Researcher: A helix phenylalanine, touched by both antibody chains, marks this site on a DUF6922 domain-containing protein from the Patescibacteria group.

The target sequence is: MLLLSIPKSTQKIFWSCKPSTLDSQKHKEYIVHQVLQHGDLEDYRWLKEQYSRQEIKDIFISKPRPTYQSQTFNFIKNFLLKISQSLPKERYVKSSL

The starting antibody Fv is: VH: QVQLVQSGAEVKKPGSSVKVSCKASGGSVSYFIVSWVRQAPGQGLEWMGWILPVDGSTNYAQKFQGRVIITADESSNTAYMELNSLKSEDTAVYYCAKNYYDPTGRIGEDNNLAFDIWGQGTMVTVSS VL: DIVLTQTPLSLPVSLGDQASISCRSSQSLLDDDGYSYLHWYLQKPGQSPKLLIYKASNRFSGVPDRFSGSGSGTDFTLKISRVEAEDLGVYFCSQGTYTTPRTFGAGTKLELK

Modeller: That residue is target Phe79. All structures and outcomes here are computed predictions, unverified by measurement. Numbering is sequential along each chain. Antibody residues are labelled heavy-chain or light-chain; all others are the target's.

Researcher: Could heavy-chain tyrosine 31 to phenylalanine and aspartate 55 to serine weaken the interaction?

Modeller: Unlikely; they are predicted to strengthen it. Heavy-chain Phe31 keeps Leu41 and Glu42 and, lacking a hydroxyl, packs against Arg45 instead of hydrogen-bonding to it. Heavy-chain Ser55 trades Lys48 packing and an Arg53 salt bridge for hydrogen bonds with Arg53 and the Leu80 backbone. Nearby, heavy-chain Leu52 gains Phe75 and Leu80, suggesting that the smaller serine lets CDR-H2 settle closer. Both edits enter the parent sequence, our running best.

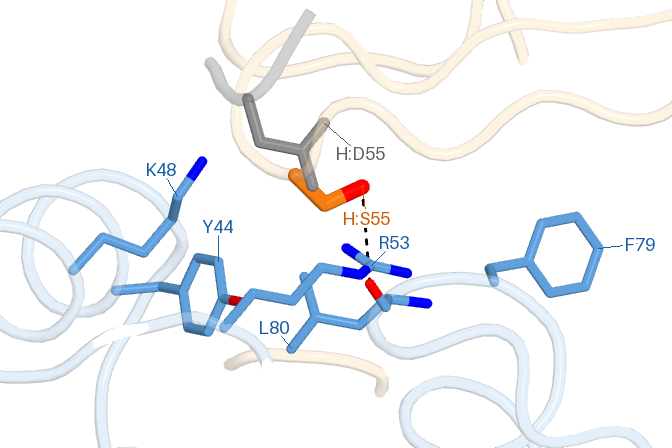
Heavy-chain aspartate 55 (gray) to serine (orange), with target Lys48, Arg53 and Leu80 in blue. Each close-up shows one of several predicted models, with close polar atoms joined by dashes; the text counts only contacts that most of the models share.

Researcher: Give me a call on light-chain aspartate 32 to glutamate and threonine 99 to glutamate: keep, cut, or indifferent?

Modeller: Cut; predicted binding worsens. Light-chain Asp32 hydrogen-bonds to Ser70 and pairs with Lys89. Glutamate only grazes them, so the same charge on a longer arm seems insufficient. Light-chain position 99 stays marginal.

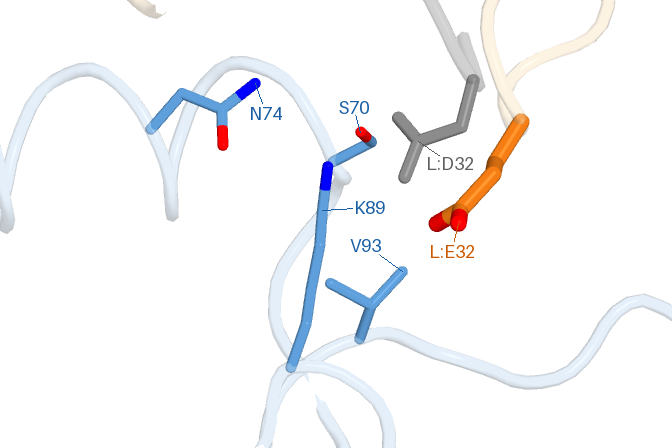
Light-chain aspartate 32 to glutamate, near target Ser70 and Lys89.

Researcher: Would heavy-chain glycine 105 to serine with light-chain aspartate 32 to proline be affinity-maturing?

Modeller: No, modelled affinity erodes sharply. Serine loses glycine's faint touch on Asp40, and proline, with no polar side chain, holds neither Ser70 nor Lys89. Heavy-chain contacts with Leu41, Arg45 and Phe79 also shift.

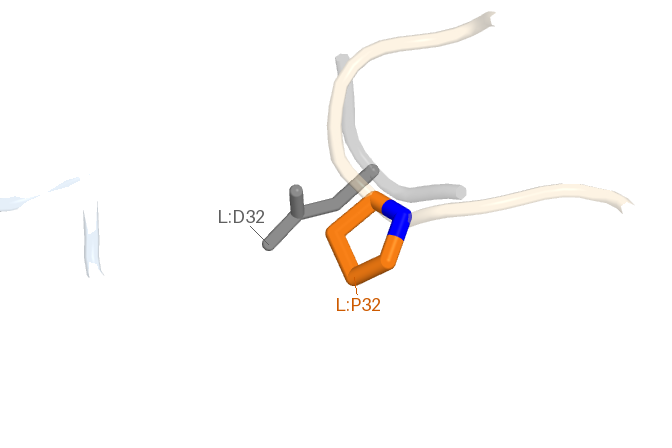
Light-chain aspartate 32 to proline, with the old binder overlaid on the new pose.

Researcher: Is heavy-chain glycine 108 to valine with light-chain tyrosine 98 to isoleucine tolerated?

Modeller: No, a large affinity loss is predicted. The glycine skims Gln71, Thr72 and Phe75, while the tyrosine rests on Asn74 and Asn78. Branched side chains may fit poorly there, but this mutant cannot be placed reliably.

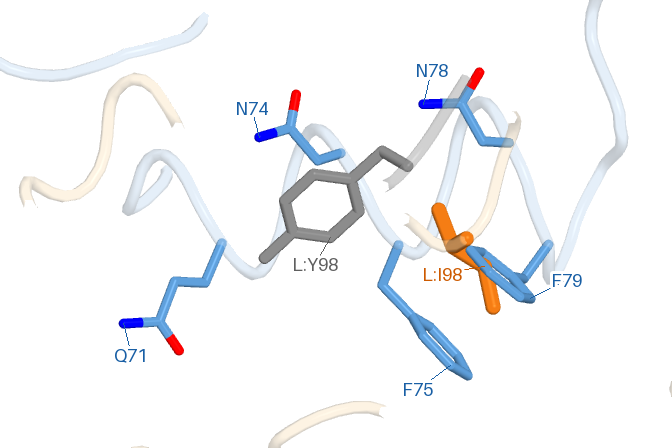
Light-chain tyrosine 98 to isoleucine, overlaid on the earlier pose near target Asn74 and Asn78.

Researcher: How do heavy-chain serine 57 to tyrosine and tyrosine 101 to tryptophan alter recognition?

Modeller: Predicted recognition worsens greatly. The serine hydrogen-bonds to Arg53 and the backbone of Phe79 and Leu80, while heavy-chain Tyr101 brushes Leu41. No dependable complex emerges, so crowding by the larger side chains is only a guess.

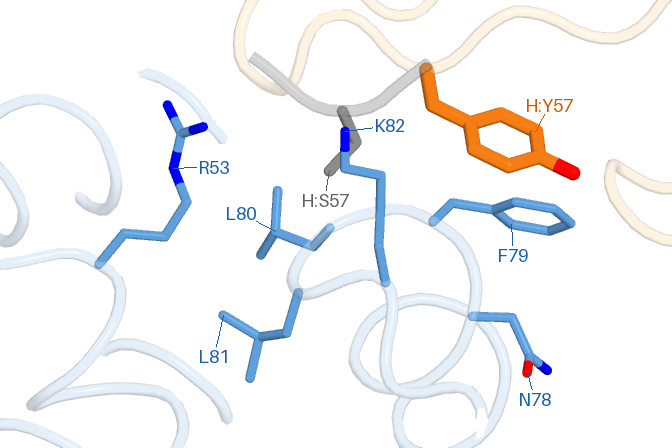
Heavy-chain serine 57 to tyrosine, near target Arg53, Phe79 and Leu80.

Researcher: Does heavy-chain leucine 52 to tyrosine with light-chain tyrosine 98 to lysine weaken binding?

Modeller: Yes, severely in the prediction, which leaves the new contacts uncertain. Tyrosine may overfill leucine's place against Phe75 and Leu80, and lysine offers Asn74 and Asn78 no flat ring.

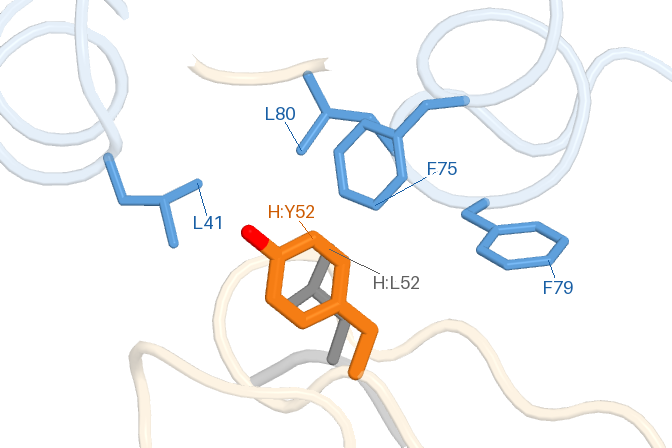
Heavy-chain leucine 52 to tyrosine, near target Phe75 and Leu80.

Researcher: Could heavy-chain serine 55 to isoleucine and leucine 113 to tryptophan weaken the interaction?

Modeller: Yes, it is expected to weaken greatly. Isoleucine touches Tyr44 and Leu80 but has no hydroxyl for the Leu80 backbone. Tryptophan meets Phe75 where leucine meets Phe79, and heavy-chain Ser30 and Phe31 both release Arg45.

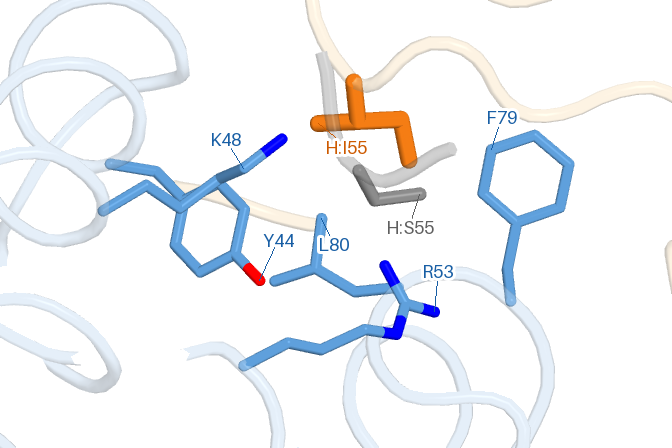
Heavy-chain serine 55 to isoleucine, near target Tyr44 and Leu80.

Researcher: Your call on heavy-chain phenylalanine 31 to isoleucine and arginine 106 to leucine?

Modeller: Cut; computed binding is far worse. The phenylalanine spans Leu41, Glu42 and Arg45, and the arginine lies against His38. Shorter aliphatic groups may not cover those surfaces, though the mutant's position is unresolved.

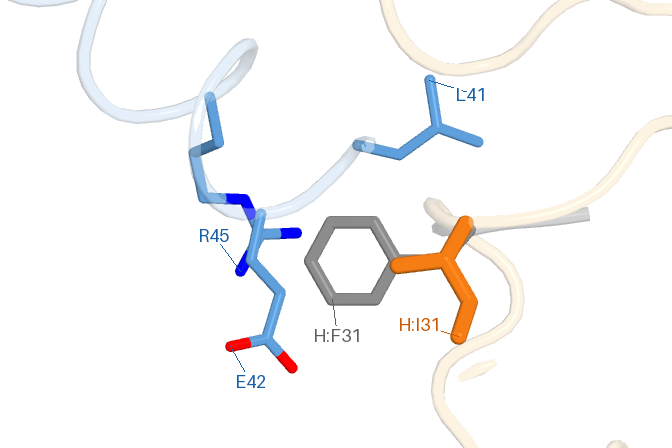
Heavy-chain phenylalanine 31 to isoleucine, overlaid on the earlier pose near target Leu41, Glu42 and Arg45.

Researcher: Would heavy-chain serine 30 to asparagine and arginine 106 to tyrosine mature affinity?

Modeller: No, predicted affinity falls steeply. The edits replace a hydrogen-bond partner of Arg45 and a packing partner of His38. Without a trustworthy structure, the contacts cannot say which matters.

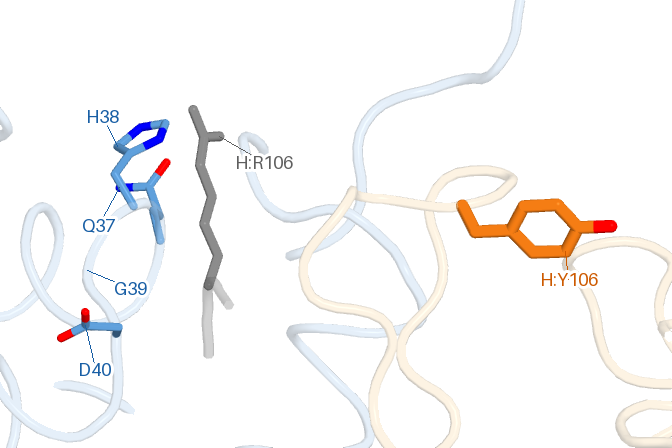
Heavy-chain arginine 106 to tyrosine, overlaid on the earlier pose near target Gln37 and His38.

Researcher: Are light-chain aspartate 32 to glutamate and tyrosine 35 to threonine tolerated?

Modeller: No, modelled affinity drops. Glutamate again fails to hold Ser70 and Lys89, and threonine loses tyrosine's glancing contact with Gln71. The repeat suggests that aspartate's length matters.

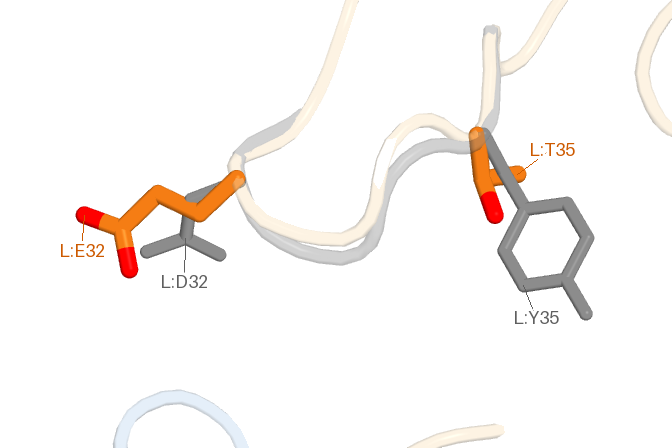
Light-chain aspartate 32 to glutamate and tyrosine 35 to threonine, with the old binder overlaid on the new pose.

Researcher: How does heavy-chain serine 55 to aspartate with light-chain tyrosine 35 to aspartate alter recognition?

Modeller: It is predicted to worsen. The Arg53 salt bridge returns, but heavy-chain Leu52 leaves Phe75 and Leu80, and heavy-chain Ser57 releases the Phe79 backbone. Close packing seems worth more than that bridge, although the light-chain edit, which loses a faint Gln71 contact, may contribute.

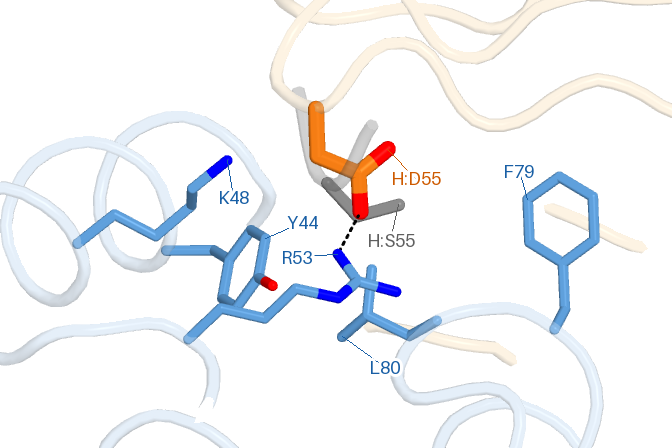
Heavy-chain serine 55 to aspartate, near target Lys48 and Arg53.

Researcher: Do heavy-chain phenylalanine 31 to tryptophan and arginine 106 to asparagine weaken binding?

Modeller: Yes, predicted binding is much weaker, with no credible docking. Tryptophan may be too broad for the Leu41, Glu42 and Arg45 patch, or asparagine too short for His38.

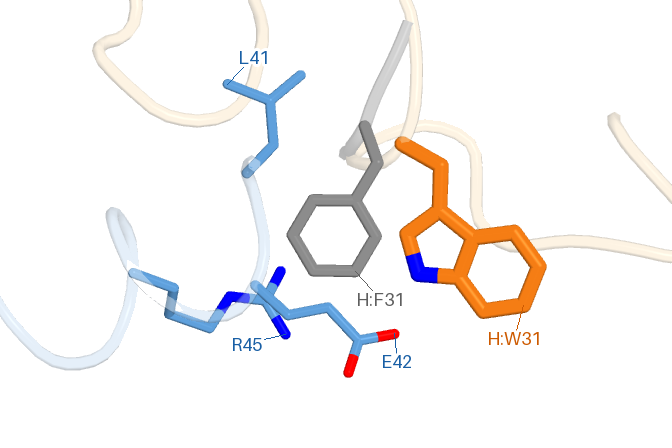
Heavy-chain phenylalanine 31 to tryptophan, overlaid on the earlier pose near target Leu41, Glu42 and Arg45.

Researcher: Could heavy-chain serine 57 to threonine with light-chain aspartate 33 to asparagine weaken the interaction?

Modeller: Unlikely; it is predicted to strengthen greatly. Threonine keeps the hydrogen bond to the Phe79 backbone, drops those to Arg53 and Leu80, and packs against Lys82, plausibly helped by its extra methyl. Heavy-chain Leu52 gains Phe79, and heavy-chain Tyr101 gains Phe75. The light-chain edit removes a charge while still only skimming Ser70 and Gln71. Neither edit can take sole credit, and both join the parent sequence.

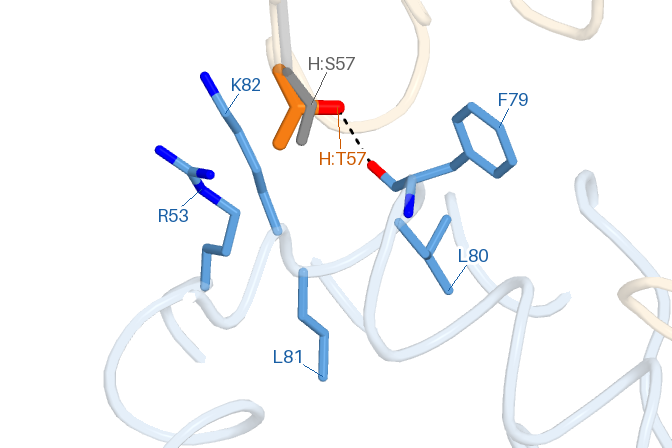
Heavy-chain serine 57 to threonine, near target Phe79 and Lys82.

Researcher: Heavy-chain valine 54 to isoleucine and asparagine 111 to leucine: keep, cut, or indifferent?

Modeller: Cut; modelled binding worsens sharply. Isoleucine retains Tyr44 and Arg45 but loses valine's backbone hydrogen bond to Lys48. Leucine presses on Phe75, which asparagine only brushes, yet heavy-chain Ile33 loses Phe75 and Phe79. The new packing may displace the old.

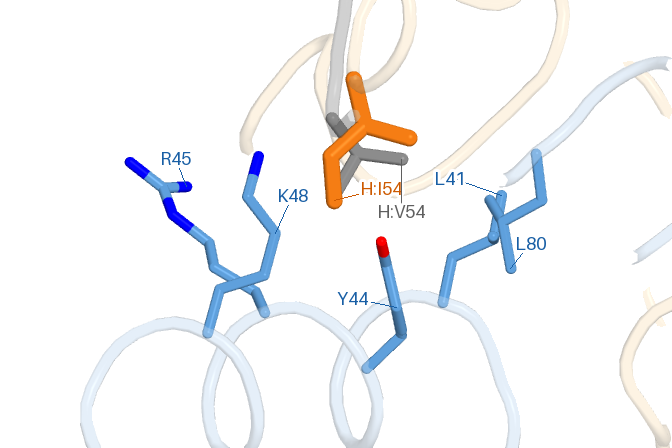
Heavy-chain valine 54 to isoleucine, near target Tyr44, Arg45 and Lys48.

Researcher: Would heavy-chain threonine 57 to tryptophan and glycine 105 to tyrosine be affinity-maturing?

Modeller: No, expected affinity erodes badly, and the binding geometry is unclear. Threonine sits against Phe79 and Lys82, and glycine beside Gly39 and Asp40; either spot may lack room for a ring.

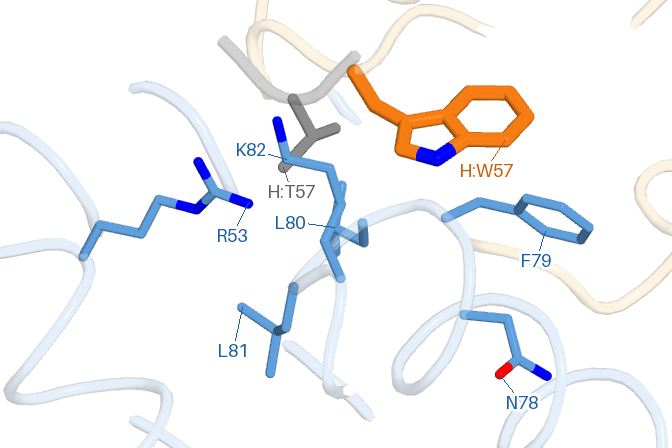
Heavy-chain threonine 57 to tryptophan, near target Phe79 and Lys82.

Researcher: Is heavy-chain asparagine 59 to glutamine with light-chain aspartate 32 to tryptophan tolerated?

Modeller: No, much predicted affinity is lost. Glutamine, like asparagine, hardly reaches Lys82. Tryptophan packs against and hydrogen-bonds to Ser70 but forfeits the Lys89 salt bridge, probably a poor trade. Heavy-chain Tyr101 also leaves Phe75.

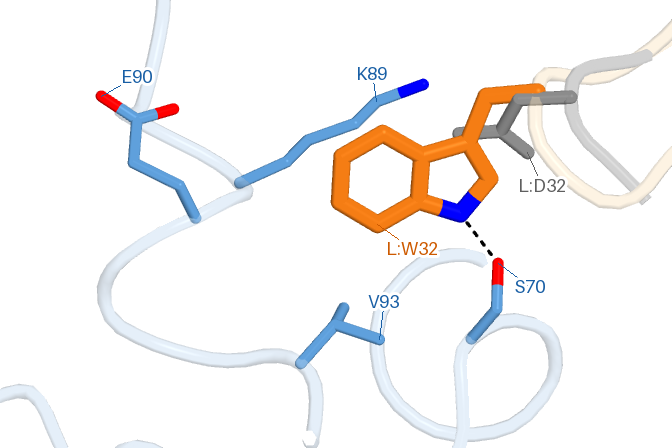
Light-chain aspartate 32 to tryptophan, near target Ser70 and Lys89.

Researcher: How do heavy-chain serine 55 to isoleucine and arginine 106 to tyrosine alter recognition?

Modeller: Computed recognition is far worse. The mutant gives up the hydroxyl bonded to the Leu80 backbone and the arginine lying along Gln37 and His38. Either could matter; its own contacts are too uncertain to read.

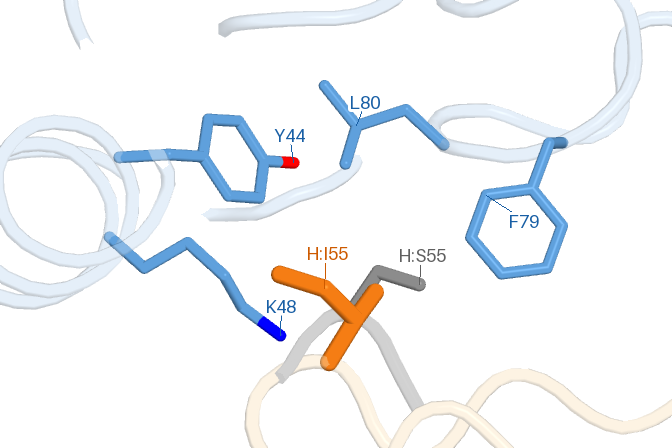
Heavy-chain serine 55 to isoleucine, near target Tyr44, Phe79 and Leu80.

Researcher: Which design is best overall?

Modeller: The one with heavy-chain Phe31, Ser55 and Thr57 and light-chain Asn33. Its interface is confidently modelled, and it is predicted to bind far better than the start.

Its sequence is: VH: QVQLVQSGAEVKKPGSSVKVSCKASGGSVSFFIVSWVRQAPGQGLEWMGWILPVSGTTNYAQKFQGRVIITADESSNTAYMELNSLKSEDTAVYYCAKNYYDPTGRIGEDNNLAFDIWGQGTMVTVSS VL: DIVLTQTPLSLPVSLGDQASISCRSSQSLLDDNGYSYLHWYLQKPGQSPKLLIYKASNRFSGVPDRFSGSGSGTDFTLKISRVEAEDLGVYFCSQGTYTTPRTFGAGTKLELK

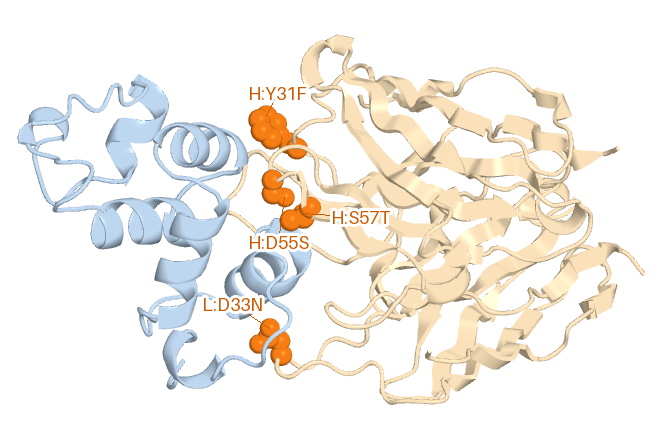
The final complex, target pale blue and binder pale orange, with side chains changed from the start as orange spheres.

Researcher: What does this target want from a binder?

Modeller: The predictions favor hydrophobic cover over Phe75, Phe79 and Leu80, supplied by heavy-chain Ile33, Trp50, Leu52, Tyr101, Ile107 and Leu113 and light-chain Tyr98. Beside that patch, they favor small hydroxyl side chains at heavy-chain positions 55 and 57, bonded to the target backbone. Arg45 is met by heavy-chain Ser30, Phe31, Val54 and Glu74, combining a hydrogen bond, packing and opposite charge. Elsewhere, they favor the long heavy-chain Arg106 along His38 and the short, acidic light-chain Asp32 at Lys89.

Since the edits come in pairs, single-position lessons are inferences. Still, the predictions argue against bulky replacements in CDR-H2, replacing the CDR-H3 glycines, and giving up the Lys89 salt bridge.